Researcher: The target is the sugar-specific transcriptional regulator TrmB from Pseudomonadota, possibly just one domain: MLLQTNSGKRRHVDLLSELINKSKVSILCSGWIKLPGLEDLLPSIDAALARGATVIVYSNLTETKEGVAPALASRTGLTHRMVGRGSRALHTKIYYFETDDAYTAVIGSANITKGGLSTNEELSVVLRGIQGDPVFLELQKYLQTIANMKFV

The starting design is a 63-residue minibinder: HDADDADIFDANGANGPYGLSPKEQEYVIELIRLFRQLLQAKDDKEAQEIEDKIDKVLEAMLS

Co-folded model of the target and the binder:
């Protein structure tokens, strides 16, 4: 089991950029998204979209800050879904990635903000495995629950 | 060592995620279930109670 922080040489922004760059599927769940944090991931996201990878972003409508929704919407092939007002907000920060037969999940405190990805003290666990293992099955249940939320 | 993270998965395939003992896998599954419960929390009080449980599981995992 690997831990990720922002205190060492490698920060969340470095890990997530690497995972997006090498994955066929990237699912980014962060209730709060600010443009400066998102912009640090956009080069990797754009490269992923250019090679036909799946990129999905989930956020809360009220915490999707200025410029974020237009930036995501302008990217052909990117799916951005926002949980609306009055719905249960996304509290967990989960970043989920698939390669051929494997998966990686990064689960912790870091939002897609400059603070969450780079400058704040944050902690995440990094889970890796083969698709179909027990943790994968629980992750799929969690991701399906997000996918079934009420979006705007 | 990015290669080390990638190369341990076959040694632990029968036990789930790579590099996890059975006990660590148990904690991780509990965390994922709690995160799912958090999505379905009825109000902020219930959400905070679930977050407190998550913090305790993380503390136990890292001790």
């Amino acid at each position: 089991m690997l831990l990720q922080t922002n205190s060492g040489k490698r920060r969340h922004v470095d890990l997530l950029s690497e995972l997006i760059n090498k994955s066929k599927v990237s699912i980014l769940c962060s209730g709060w998204i600010k443009l400066p944090g998102l912009e640090d991931l956009l080069p990797s996201i754009d490269a992923a979209l250019a090679r036909g990878a799946t990129v999905i972003v989930y956020s809360n409508l009220t915490e999707t800050k200025e410029g974020v929704a237009p930036a995501l919407a302008s990217r052909t092939g990117l799916t951005h879904r926002m949980v609306g007002r009055g719905s249960r907000a996304l509290h967990t920060k989960i970043y989920y990635f698939e390669t051929d037969d494997a998966y990686t999940a990064v689960i912790g405190s870091a939002n897609i903000t400059k603070g969450g990805l780079s400058t704040n003290e944050e902690l995440s666990v990094v889970l890796r495995g083969i698709q179909g293992d027990p943790v994968f099955l629980e992750l799929q249940k969690y991701l399906q629950t997000i996918a079934n939320m009420k979006f705007v | 060592h990015d290669a080390d993270d990638a190369d341990i998965f076959d040694a632990n395939g029968a036990n789930g995620p790579y590099g996890l003992s059975p006990k660590e896998q148990e904690y991780v599954i509990e965390l994922i279930r709690l995160f799912r419960q958090l999505l379905q929390a009825k109000d902020d009080k219930e959400a905070q109670e679930i977050e407190d449980k998550i913090d305790k599981v993380l503390e136990a995992m890292l001790s």

How does it sit?

Modeller: All structures and binding effects here are computed estimates, which experiments would have to confirm. The binder's first helix lies along a target helix, with Val28, Ile29, Ile32, Phe35, Arg36 and Leu39 covering the stretch from target Pro134 to Ile146. Binder Arg33 and Asp44 form salt bridges with target Glu138 and Arg88, and the binder's Tyr18 rests against target Arg128 and Gly129.

Researcher: Does p.Ile32Asn with p.Glu51Gln sacrifice binding strength?

Modeller: Yes, predicted strength falls sharply, and no reliable pose emerges. Binder Ile32 sits mid-helix against target Glu138 and Leu139, while Glu51, in the second helix, has no stable contact. Polar asparagine probably suits that greasy spot poorly, though the mutations aren't tested separately.

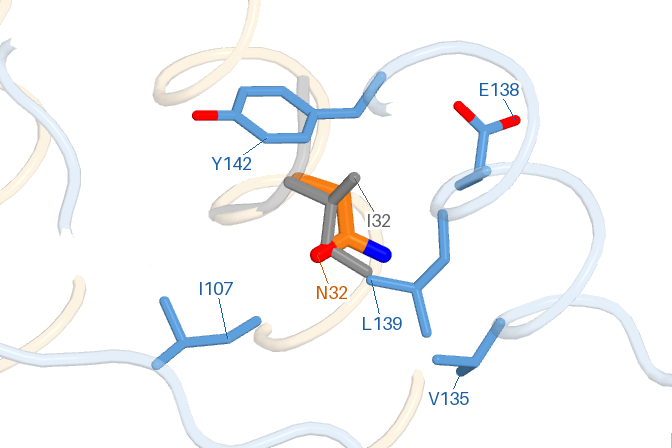
p.Ile32Asn laid onto the earlier pose near target Glu138 and Leu139, with the old side chain gray, the new one orange and target residues blue. In every panel, a dashed line is a polar contact in that particular model; some don't hold up in repeat predictions, and the text doesn't count them.

Researcher: Is the effect of p.Pro17Glu with p.Asp43Ser positive, negative or null?

Modeller: Roughly null for predicted affinity, and neither is kept. The pose shifts, and binder position 17 trades packing on target Val135 for a graze of Arg128 and Gly129. Ser43 loses the aspartate's hydrogen bond to target Arg88. Neither original loop contact seems essential.

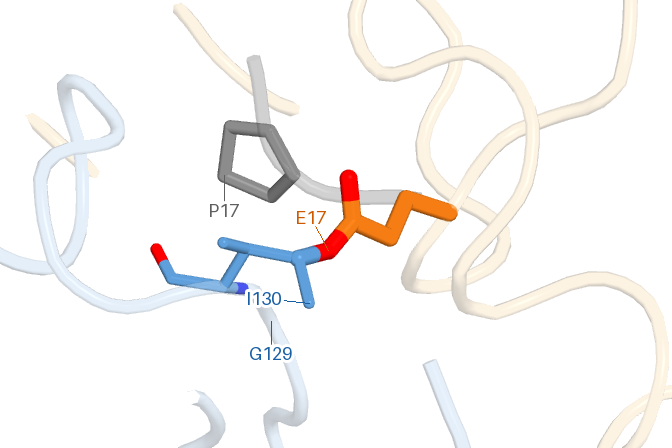
p.Pro17Glu near target Gly129 and Ile130, with the old binder laid onto the new pose.

Researcher: Would p.Arg33Leu with p.Arg36Asn hurt the binder's grip?

Modeller: Yes, modelled binding weakens and the pose becomes uncertain. Leucine cannot replace Arg33's salt bridge to target Glu138, and asparagine lacks the long chain that Arg36 lays across target Lys141, Tyr142 and Thr145. Either loss could be responsible.

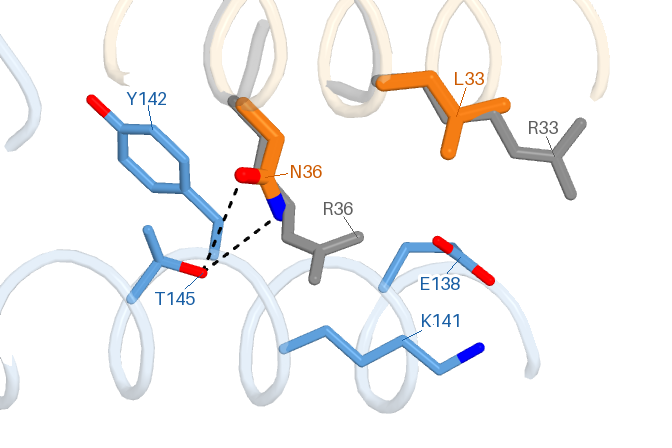
p.Arg33Leu and p.Arg36Asn with target Glu138, Lys141, Tyr142 and Thr145.

Researcher: Does p.Asp2Leu with p.Phe35Leu cost any strength?

Modeller: No, predicted strength improves greatly, and this mutant becomes the working design. Binder position 2 has no stable contact before or after. Phe35 packs on target Tyr142, whereas Leu35, in a shifted pose, also reaches Thr92, and binder Arg36 gains a hydrogen bond to target Lys141's backbone. The smaller side chain may let the helix settle better, but the credit belongs to the pair.

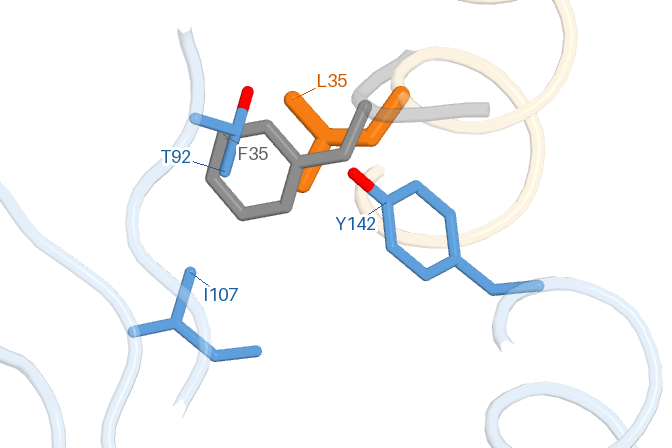
p.Phe35Leu with target Thr92, Ile107 and Tyr142.

Researcher: What effect does p.Ala11Pro have on affinity?

Modeller: Essentially none is predicted, so it is not retained. Unlike alanine, the proline in this binder loop touches target Glu18, but the pose moves and Arg36 loses its hydrogen bond to target Lys141. The changes may cancel.

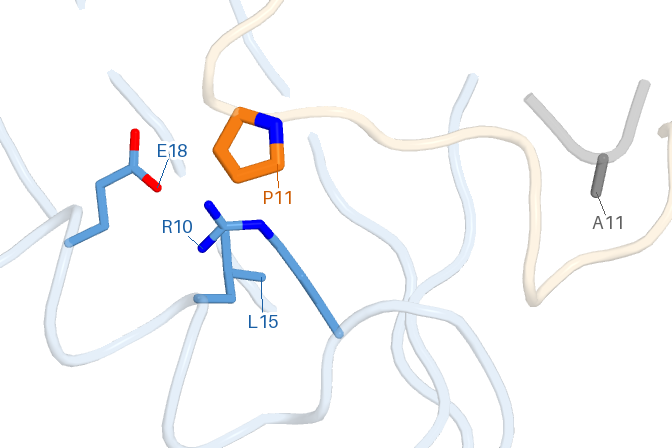
p.Ala11Pro near target Arg10, Leu15 and Glu18, with the old binder laid onto the new pose.

Researcher: Would p.Gln25Met loosen the grip?

Modeller: Yes, it is expected to weaken binding greatly. Gln25, early in the binder's first helix, only brushes target Pro134 and Val135. Methionine packs on Pro134, and binder Tyr18 gains target Ile130, so the contacts don't explain the loss.

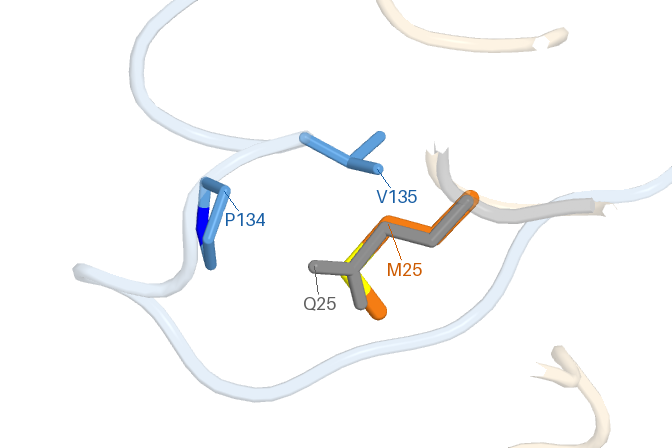
p.Gln25Met with target Pro134 and Val135.

Researcher: Does p.His1Gln sacrifice strength?

Modeller: No, computed strength improves, and Gln1 joins the working design. Histidine has no lasting contact, but in the shifted pose the binder's first residue hydrogen-bonds to target Met1 and Leu3. These bonds run backbone to backbone, so glutamine's contribution may be indirect.

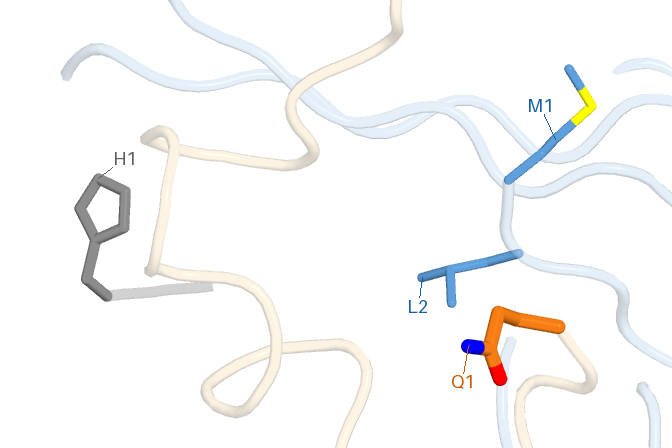
p.His1Gln near target Met1 and Leu2, with the old binder laid onto the new pose.

Researcher: Is p.Arg36Phe with p.Asp44Asn positive, negative or null?

Modeller: Strongly negative for predicted affinity, with no dependable pose. In the working design, Arg36 packs along the target helix and hydrogen-bonds to Thr145, which phenylalanine's side chain cannot do. Asparagine also removes the charge behind Asp44's salt bridge to target Arg88. Both could matter.

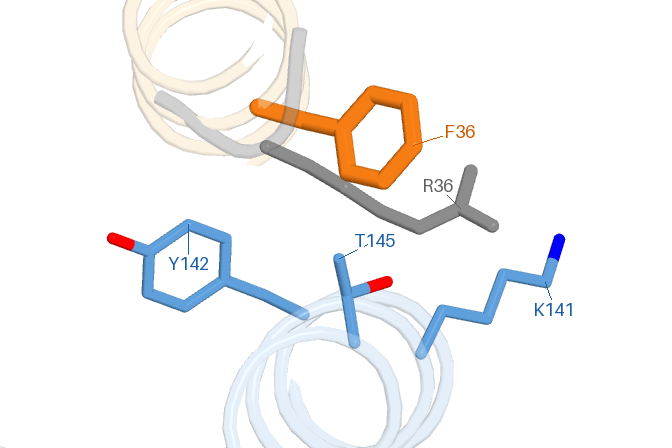
p.Arg36Phe with target Lys141, Tyr142 and Thr145.

Researcher: Would p.Gln1Val with p.Leu2Gln hurt binding?

Modeller: Yes, binding is predicted to weaken. The binder's tip loses its backbone hydrogen bonds and the packing that Leu2 now makes on target Leu3. As the pose shifts, binder Glu24 also leaves target Met1. The original pair seems better at holding the target's N-terminus.

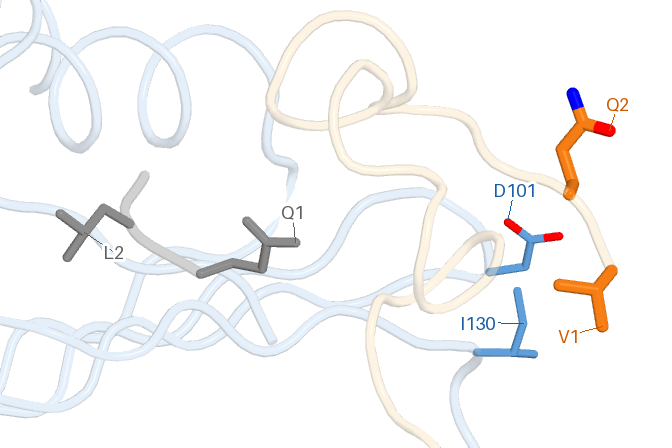
p.Gln1Val and p.Leu2Gln near target Asp101 and Ile130, with the old binder laid onto the new pose.

Researcher: Does p.Asp43Gln give up strength?

Modeller: Yes, a great deal in the prediction. Asp43, just before the binder's second helix, only grazes target Arg88. Glutamine makes no stable contact, the pose moves, and binder Glu24 loses target Met1. The earlier serine mutant holds up without touching Arg88, so charge alone is a poor explanation. A short side chain may suit this turn.

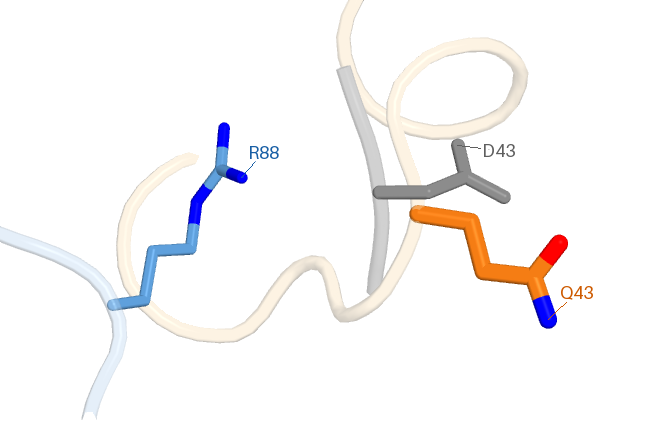
p.Asp43Gln with target Arg88.

Researcher: Which way does p.Ala41Pro with p.Met61Asp move affinity?

Modeller: Steeply down in the prediction, leaving no trustworthy pose. Binder Ala41 lightly touches target Arg88, and Met61 packs on target Met1. Proline could strain the turn between the helices, while aspartate puts charge on a hydrophobic contact. Their effects can't be separated.

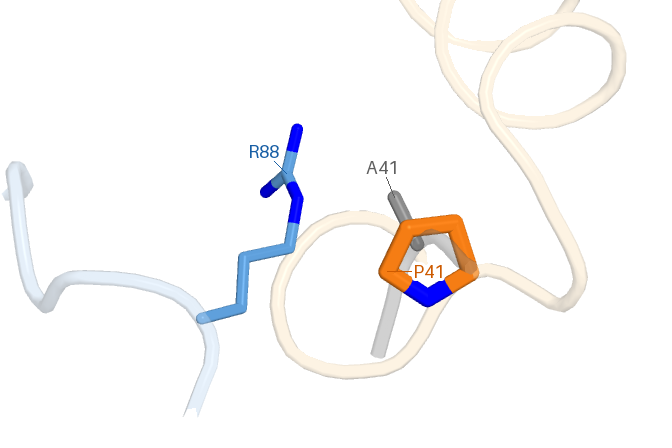
p.Ala41Pro with target Arg88.

Researcher: Would p.Ile8Val with p.Leu58Phe hurt the grip?

Modeller: No, modelled binding improves, and both enter the working design. The pose shifts, and binder position 8 gives up target Leu15 for a light touch on Arg128. Leu58 has no stable contact, but Phe58 packs on target Val125, as Met61 now does too. The larger ring plausibly connects the second helix to that hydrophobic strand, though neither mutation is tested alone.

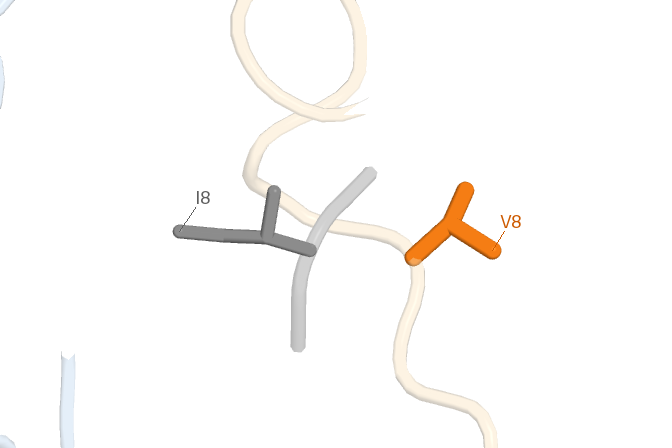
p.Ile8Val, with the old binder laid onto the new pose and no target residue close enough to draw.

Researcher: Does p.Glu24Gly with p.Leu62Ile sacrifice strength?

Modeller: Yes, predicted strength drops heavily. Binder Glu24 packs on target Met1 and Leu62 on target Leu3, and both contacts disappear. Glycine has no side chain to offer, and isoleucine's earlier branching may spoil the fit.

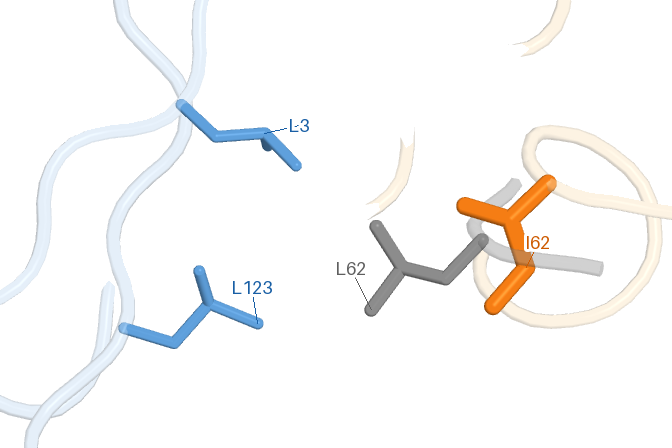
p.Leu62Ile with target Leu3 and Leu123.

Researcher: Is p.Ala6Val with p.Arg36Phe positive, negative or null?

Modeller: Strongly negative as computed, with no convincing pose. Binder Ala6 only skims target Arg128, whereas Arg36 spans target Lys141, Tyr142 and Thr145. All three mutants replacing Arg36 fare worse, suggesting that its long, flexible, charged chain matters, although each carries a second mutation.

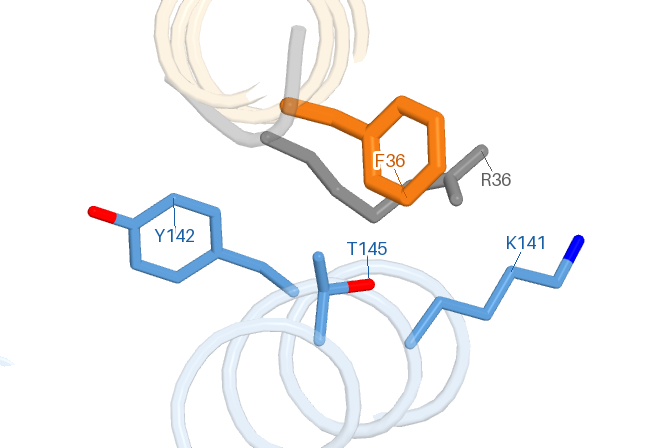
p.Arg36Phe beside target Lys141, Tyr142 and Thr145.

Researcher: Would p.Leu39Phe with p.Phe58Ile weaken the hold?

Modeller: Yes, severely in the model, which finds no reliable pose. Binder Leu39 nestles among target Tyr142, Thr145, Ile146 and Met149, where a ring may be too bulky. Isoleucine at 58 may also fall short of target Val125.

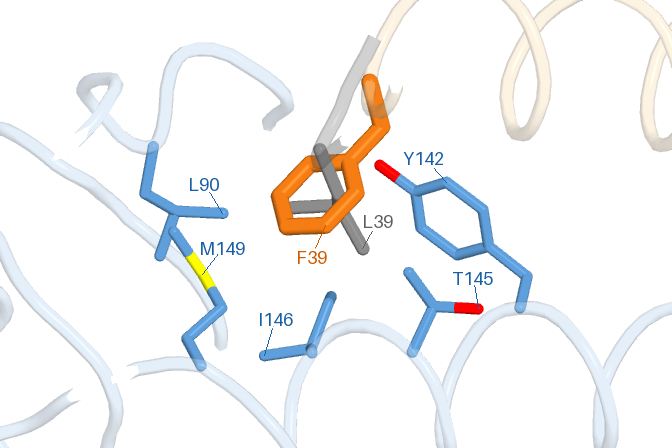
p.Leu39Phe with target Leu90, Tyr142, Thr145, Ile146 and Met149.

Researcher: Does p.Leu2Ala with p.Leu35Phe cost strength?

Modeller: Yes, predicted strength declines. Alanine loses the binder leucine's contacts with target Leu2 and Arg128. Phe35 keeps target Thr92 and Tyr142 but swaps Ile94 for Ile107. The shifted pose adds contacts with target Val126, Val135 and Arg88, yet binder Met61 leaves Val125. This again favors the two leucines without saying which matters more.

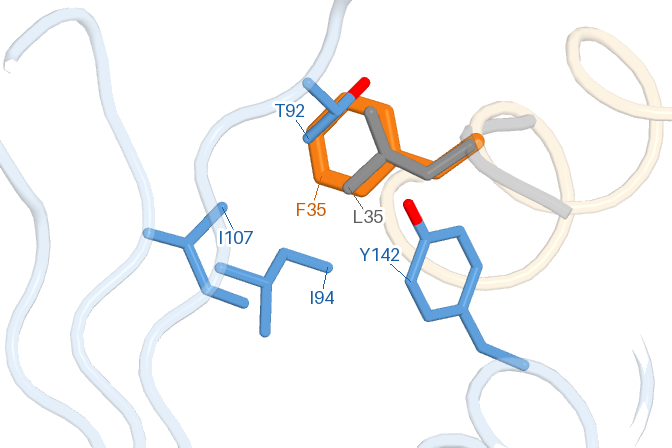
p.Leu35Phe with target Thr92, Ile94, Ile107 and Tyr142.

Researcher: Which design comes out best overall?

Modeller: The one carrying p.His1Gln, p.Asp2Leu, p.Ile8Val, p.Phe35Leu and p.Leu58Phe, with a confidently modelled interface and far better predicted binding than the start: QLADDADVFDANGANGPYGLSPKEQEYVIELIRLLRQLLQAKDDKEAQEIEDKIDKVFEAMLS

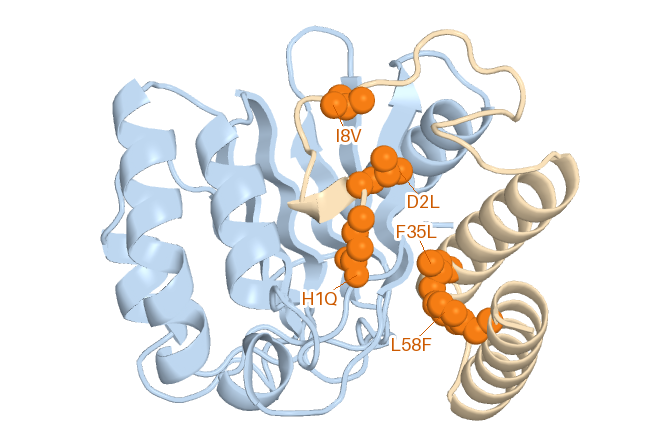
The final complex, with the target pale blue, the binder pale orange and side chains that differ from the start as orange spheres.

Researcher: So what does this target want from a binder?

Modeller: The predictions favor an aliphatic face on the binder's first helix: Val28 on target Leu127 and Val135, Ile32 on Leu139, Leu35 among Thr92, Ile94 and Tyr142, and Leu39 by Ile146 and Met149. Around it, they favor Arg33 paired with target Glu138, Asp44 with Arg88, and Arg36 lying along the target helix. Binder Phe58 and Met61 supply hydrophobic cover for target Val125, while binder Leu2, Glu24, Met61 and Leu62 hold the target's N-terminus.

They disfavor polar residues at 32 or 61, rings at 35, 36 or 39, and trimming the side chains at 2 or 24, though these lessons come from paired mutations. Methionine at 25 and glutamine at 43 each lower predicted binding on their own, so even positions that scarcely touch the target need care.